# Swapping side chains in a minibinder against an AlpA family phage regulatory protein

The target is an AlpA family phage regulatory protein.

Target sequence: MSEKQSRLLDLKAVELKTSLPKSTIYDWIRTGYFPPSILFGEGKRKIARWLESDIDCWIEKHRMAS

Starting minibinder: HHQQEQEEEDDLEAFIATALMYLENGMFAKGLSQLKIIVDSAKNSDNKNIRRRYKRLKRLFKRWKRIAKRAVASGLYAAALAQ

Computed backbone of the complex, before any changes:
């Protein structure tokens, strides 16, 4: 990505962007292999989001390593 | 309603995975802070599947709190011996 732009993705968007199933995303977050989720929300309801730039960087890093 | 409940459960799993990543890498303050938020959210959740997880999440939080306390104590002891 040539322009830094902070866009928040939900889990469904992350699954679509990476073609990874959610169970794999959770496992890989836990091991530190995949970018961690960011907690958002006030009060009872909390939501998990990712910065698109973090996902894009992760994809590029692994494209280069292959 | 079922779609919204599933999204809430999915968000919970992502939070747990992130908190555990911090804790297993020794970032205890950050991991415990996030896990505490998760435990409190589960206790009062309108989603019964999340509420049912409260006791296990609370036990997980207490376990990591003990681990963090022991790790800090061991680090302080080792640093004192190096002096």
């Amino acid at each position: 990505m040539s322009e830094k732009q902070s866009r928040l993705l939900d889990l469904k968007a992350v699954e679509l962007k990476t073609s990874l199933p959610k169970s794999t995303i959770y496992d890989w977050i836990r091991t530190g292999y995949f970018p961690p989720s960011i907690l958002f929300g006030e009060g009872k309801r909390k939501i998990a989001r990712w910065l698109e730039s973090d996902i894009d960087c992760w994809i590029e890093k692994h494209r280069m390593a292959s | 309603h079922h779609q919204q409940e599933q999204e809430e459960e999915d968000d919970l799993e992502a939070f747990i995975a992130t908190a555990l990543m911090y804790l297993e890498n020794g970032m205890f303050a950050k991991g415990l802070s996030q896990l505490k938020i998760i435990v409190d959210s589960a206790k009062n959740s309108d989603n019964k599947n999340i509420r049912r997880r409260y006791k296990r999440l609370k036990r997980l939080f207490k376990r990591w709190k003990r681990i963090a306390k022991r790790a800090v104590a061991s680090g302080l002891y080792a640093a004192a011996l190096a002096q």

All structures and binding outcomes described here are computed, and none is measured.

## Ile37Thr

The Ile37Thr variant's predicted affinity for the target decreases. Ile37, in the binder's second helix, rests against target Leu39 and Lys46, whereas threonine reaches only Lys46. The smaller, more polar side chain probably covers this nonpolar surface less well. The starting design remains the baseline, the best design so far and the one that receives the next swap.

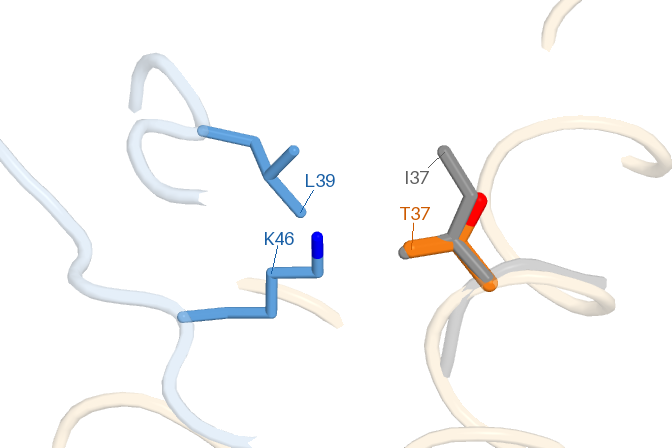
Ile37Thr beside target Leu39 and Lys46, with the old side chain in gray, the new one in orange and target residues in blue. In every panel, a dashed line is a polar contact in that particular model; the discussion ignores those that don't recur across predictions.

## Asp11Val + Met21Gln

Asp11Val + Met21Gln makes predicted binding much weaker. Both positions lie in the binder's first helix, where Asp11 meets target Ile47 and Ala48, and Met21 lies against target Ile29, Arg30 and Pro36. The variant cannot be placed reliably on the target, so its contacts are unknown. Removing a charge or making a greasy side chain polar could each be responsible, and neither swap is kept.

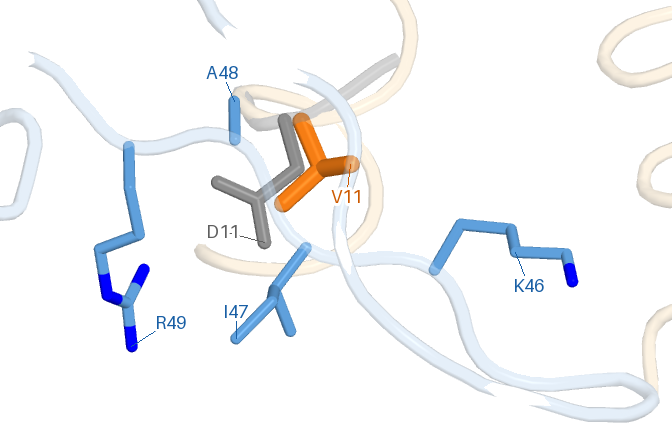
Asp11Val near target Lys46, Ile47, Ala48 and Arg49, with the variant overlaid on the earlier design's pose.

## Tyr22Arg

For Tyr22Arg, the prediction is binding greatly weakened relative to the baseline. Tyr22, in the binder's first helix, only grazes target Pro36, and the arginine variant has no dependable bound arrangement. So slight a contact hardly explains the loss. The ring may support the binder's own fold, though that is conjecture. Tyrosine stays.

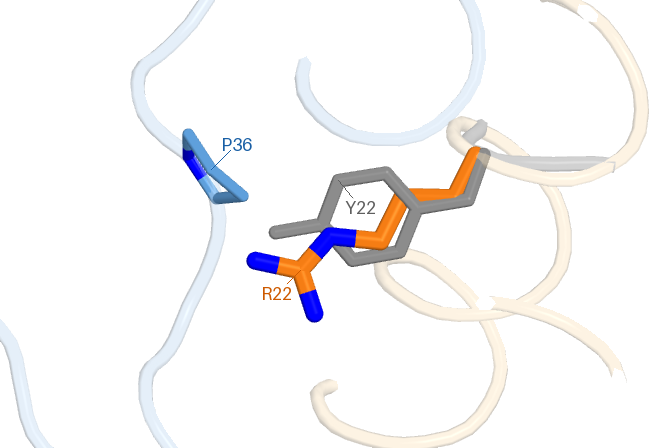
Tyr22Arg beside target Pro36, with the variant superimposed on the earlier design's pose.

## Asp11Phe

Were the binder to take on Asp11Phe, the expected result would be a large loss of binding. The binder's aspartate sits against Ile47 and Ala48 on a target strand, and with phenylalanine no convincing complex emerges. This single swap shows that position 11 is sensitive in its own right. The site may lack room for a ring, favor a negative charge, or both, and the swap is dropped.

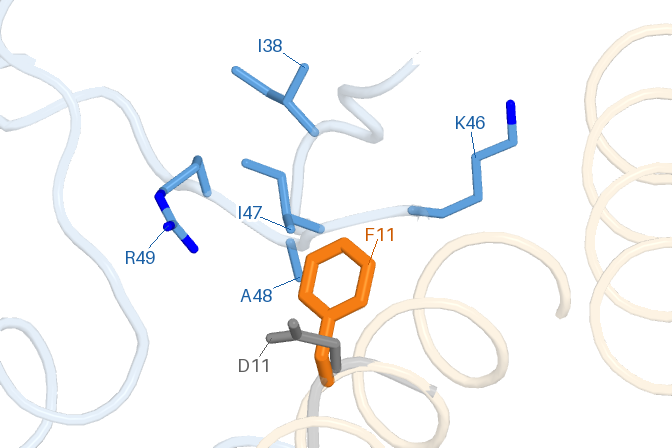
Asp11Phe overlaid on the earlier design's pose, among target Ile38, Lys46, Ile47, Ala48 and Arg49.

## Asp11Ile + Asn44Glu

The Asp11Ile + Asn44Glu variant is predicted to bind far less avidly than the baseline. It replaces the binder's aspartate next to target Ile47 and Ala48, along with a second-helix asparagine that merely brushes target Lys44. Where the new side chains would sit is uncertain. The result fits a preference for aspartate at position 11, but the second swap may contribute too. The baseline is unchanged.

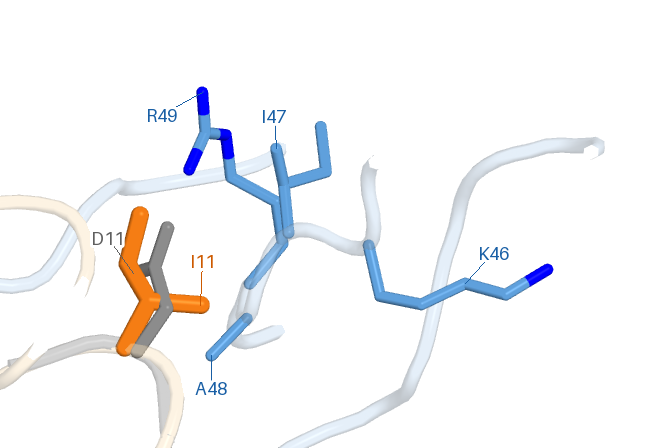
Asp11Ile near target Lys46, Ile47, Ala48 and Arg49, shown in the earlier design's pose.

## Glu24Tyr + Ser41Thr

With Glu24Tyr + Ser41Thr, modelled binding is tighter than the baseline's. In the binder's first helix, Glu24 forms a salt bridge with target Arg30; tyrosine gives that up but stays against the arginine. In the second helix, Ser41 hydrogen-bonds to the backbone of target Lys44, while threonine only skims target Lys44 and Lys46.

The contacts alone do not explain the gain. An aromatic ring can pair well with arginine, and exposed polar bonds often add little because water competes for them, but neither swap can be credited separately. Both enter the new baseline.

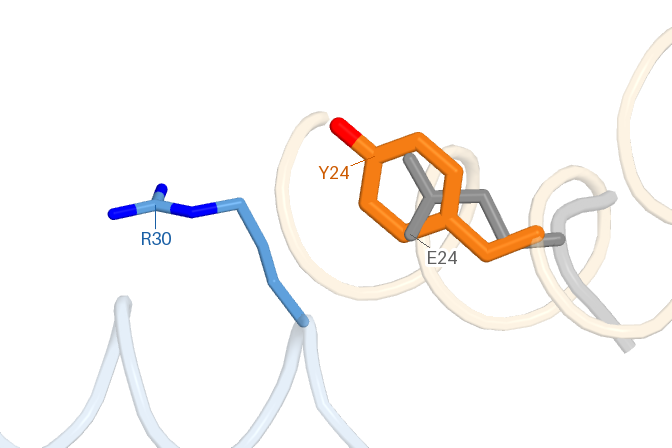
Glu24Tyr next to target Arg30.

## Ala17Glu

The Ala17Glu variant's computed affinity falls sharply. Ala17, in the binder's first helix, tucks its methyl group against Tyr26 and Ile29 on a target helix. With glutamate, the binder has no reliable placement. A long, charged side chain probably crowds this nonpolar spot and is costly to strip of water, so alanine is retained.

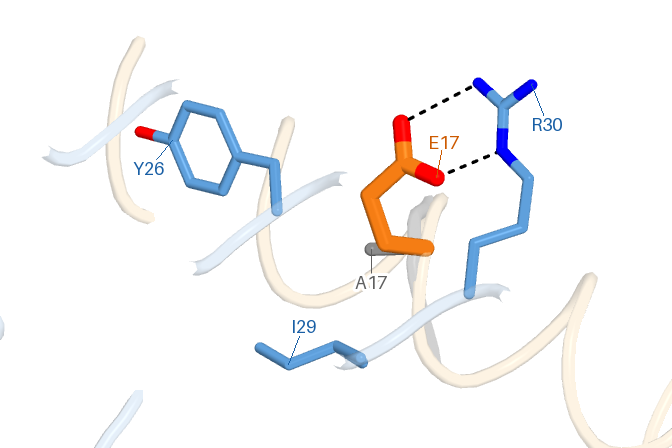
Ala17Glu facing target Tyr26, Ile29 and Arg30.

## Ala17Gly

Ala17Gly makes predicted binding far weaker. Glycine keeps only faint contact with target Tyr26, Ile29 and Arg30. Binder Met21 also loses its contact with target Ile29, although binder Asp10 gains a hydrogen bond to target Tyr26. Glycine probably leaves a gap and makes the helix less stable. Together, the two swaps at position 17 suggest a site suited to a small nonpolar group, and the baseline keeps alanine.

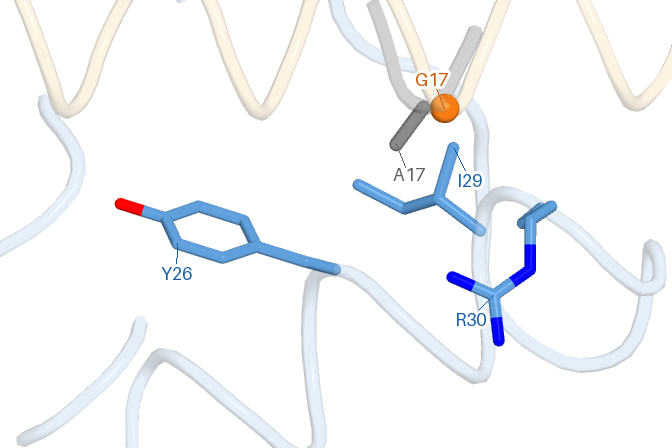
Ala17Gly with target Tyr26, Ile29 and Arg30.

## Asp11Val + Met21Leu

For Asp11Val + Met21Leu, predicted binding is greatly weakened relative to the baseline. In this baseline, binder Asp11 touches target Ile47 and Ala48, forms a salt bridge with target Arg45 and hydrogen-bonds to the Ala48 backbone. Binder Met21 still spans target Ile29, Arg30 and Pro36.

The variant yields no trustworthy complex and is set aside. Valine's side chain cannot make aspartate's polar bonds, which is a plausible cause, but branched leucine might also fit less well than flexible methionine.

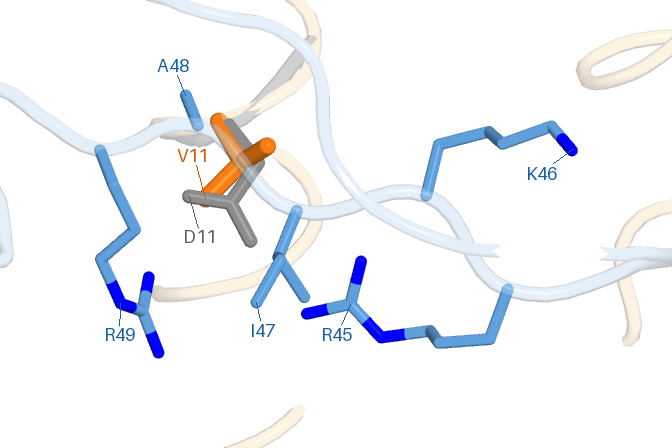
Asp11Val laid onto the earlier design's pose, alongside target Arg45 through Arg49.

## Asp46Lys

Giving the binder Asp46Lys would bring a predicted loss of binding. Asp46 sits in a binder loop and forms a salt bridge with target Lys44, whereas the new lysine makes no lasting contact with the target. Reversing the charge probably trades attraction for repulsion, and the aspartate stays.

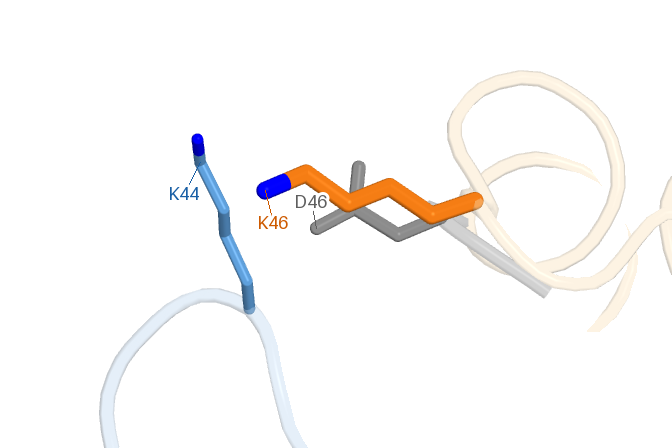
Asp46Lys near target Lys44.

## Asp11Glu + Phe15Tyr

The Asp11Glu + Phe15Tyr variant is expected to bind much less avidly than the baseline. Binder Asp11 engages target Arg45, Ile47 and Ala48, and Phe15, one helical turn along, nestles against target Leu39, Lys46, Ile47 and Ala48. The variant's placement is too uncertain to assign contacts. Both swaps look conservative, yet either an extra methylene or an added hydroxyl could upset a close fit against the target's strands. Neither is carried forward.

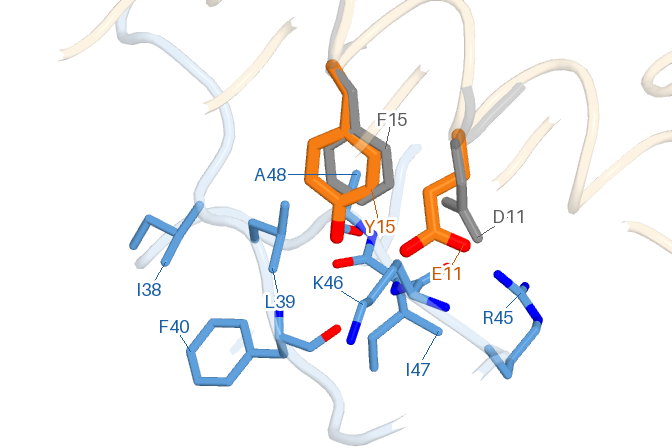
Phe15Tyr and Asp11Glu overlaid on the earlier design's pose, near target Leu39, Arg45, Lys46, Ile47 and Ala48.

## Glu7Met + Phe15Tyr

With Glu7Met + Phe15Tyr, modelled binding is far looser than the baseline's. Glu7, early in the binder's first helix, has only a glancing contact with target Arg45, while binder Phe15 lies against the target's strands. No credible bound structure emerges, and the baseline stands. Tyrosine at position 15 is common to this variant and the previous one, which casts suspicion on its hydroxyl, but neither variant tests it alone.

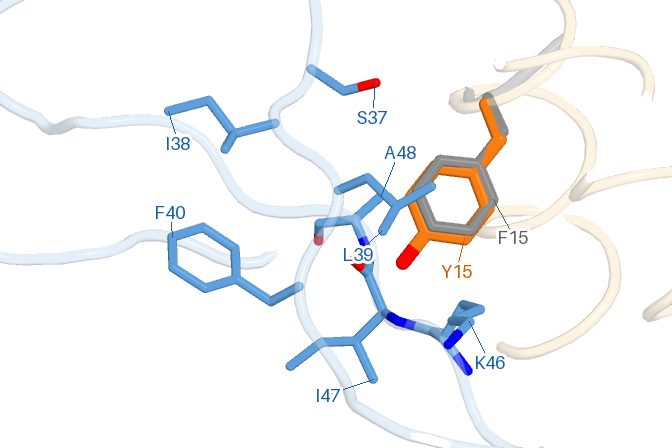
Phe15Tyr in the earlier design's pose, among target Ser37, Leu39, Lys46, Ile47 and Ala48.

## Thr18Tyr

The Thr18Tyr variant's predicted affinity drops steeply. Thr18, in the binder's first helix, sits against target Pro36 and hydrogen-bonds to both the backbone and the side chain of target Ser37. The tyrosine variant cannot be positioned with confidence. Tyrosine also has a hydroxyl, but at the far end of a bulky ring, where it probably cannot reproduce these short-range bonds. Threonine is kept.

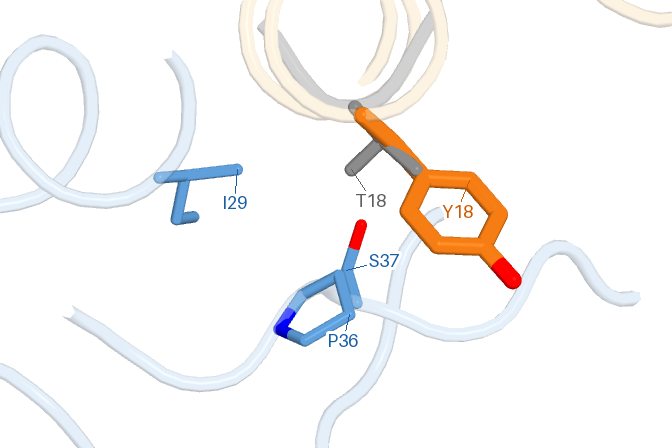
Thr18Tyr beside target Ile29, Pro36 and Ser37.

## Thr41Ile

Thr41Ile makes predicted binding stronger. Threonine at this second-helix position only skims target Lys44 and Lys46, while isoleucine settles against Lys46. Lysine carries its charge at the end of a hydrocarbon stem, and a larger nonpolar neighbor can plausibly cover that stem better. Ile41 joins Tyr24 in the baseline.

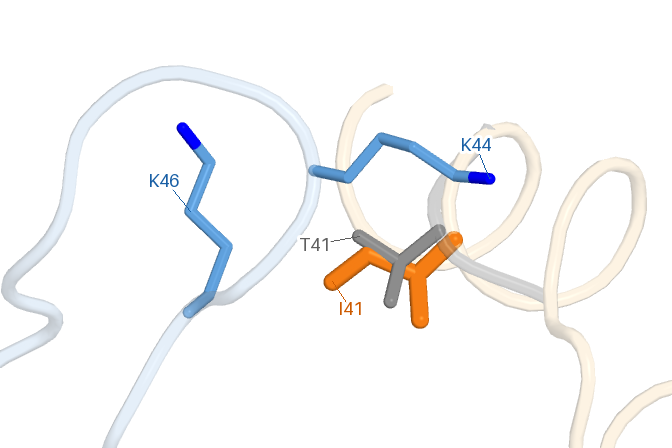
Thr41Ile with target Lys44 and Lys46.

## Phe15Asn

For Phe15Asn, the prediction is improved binding relative to the baseline. The binder's phenylalanine lies against target Leu39, Lys46, Ile47 and Ala48. Asparagine keeps contact with Leu39 and Ala48 and adds hydrogen bonds to target Ser37 and the Ile47 backbone. Nearby, binder Ala14 picks up contact with target Tyr26, while binder Asp11 loses its hydrogen bond to the Ala48 backbone.

A compact amide seems to satisfy polar groups along these strands in a way that phenylalanine cannot, and that tyrosine may be too long to match. The swap is carried forward.

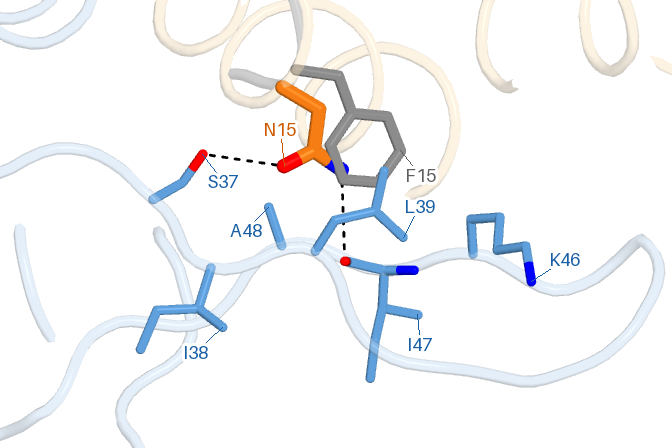
Phe15Asn among target Ser37, Ile38, Leu39, Lys46, Ile47 and Ala48.

## Ala14Leu

Were the binder to adopt Ala14Leu, the predicted result would be a large loss of binding. Ala14, in the binder's first helix, fits against target Tyr26 and Trp50, and its backbone hydrogen-bonds to target Ser37. Leucine additionally reaches target Leu11 and Ala48, but the backbone bond disappears.

The effects spread along the helix. Binder Asp10 loses its close fit against target Lys22 and its backbone bond to target Tyr26, and binder Glu13 loses a salt bridge with target Arg30. A new hydrogen bond from Asp10 to Tyr26 and a salt bridge from binder Asp11 to target Arg49 do not compensate. Leucine probably wedges the helix out of its preferred position, so alanine stays.

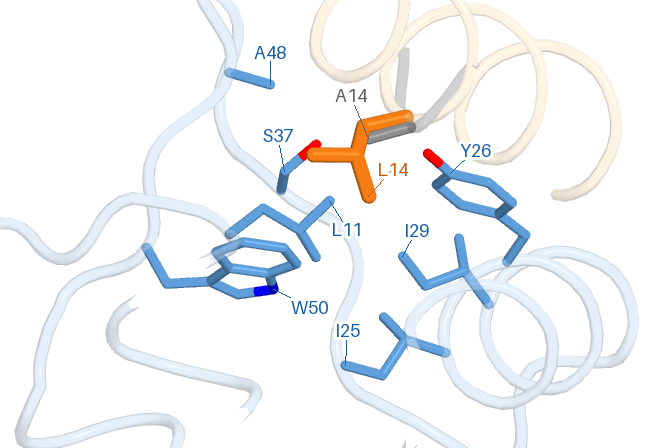
Ala14Leu surrounded by target Leu11, Tyr26, Ser37, Ala48 and Trp50.

## Phe15Asn + Glu24Tyr + Ser41Ile

The best design overall carries Phe15Asn + Glu24Tyr + Ser41Ile, with position 41 reached by way of threonine. It is predicted to bind far better than the starting design, and its interface is modelled with confidence.

Final sequence: HHQQEQEEEDDLEANIATALMYLYNGMFAKGLSQLKIIVDIAKNSDNKNIRRRYKRLKRLFKRWKRIAKRAVASGLYAAALAQ

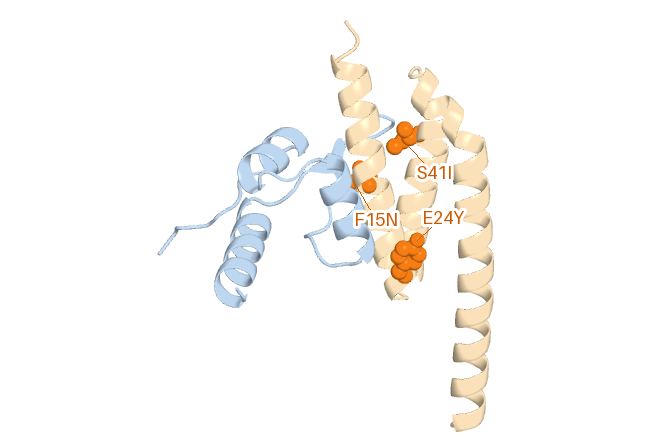
The whole final complex, with the target in pale blue, the binder in pale orange and the side chains that differ from the start as orange spheres.

## What this target wants from a binder

The predictions favor a first helix that lies close against the target. Alanine suits binder position 14, facing target Tyr26 and Trp50, and position 17, facing target Tyr26 and Ile29. Compact hydrogen-bonding side chains, binder Asn15 and Thr18, suit target Ser37 and the nearby backbone. Aspartate is favored at binder position 11, beside target Ile47 and Ala48, although only its replacement by phenylalanine is tested alone.

Around this core, binder Asp10 and Glu13 pair with target Lys22 and Arg30 respectively, and binder Met21 covers target Ile29, Arg30 and Pro36. No variant isolates their contributions. In the second helix, the predictions favor isoleucine over threonine at positions 37 and 41, both against target Lys46, while binder Gln34 meets target Leu39. Binder Tyr24 is less certain, since it arrives with another swap and is not among the final design's main contacts.

The predictions argue against extra bulk at binder positions 11, 14 and 18, glutamate or glycine at 17, arginine in place of Tyr22, and a positive charge at 46 near target Lys44. At the center of this interface, they favor small, well-fitted side chains and well-placed hydrogen bonds over larger residues that simply touch more of the target.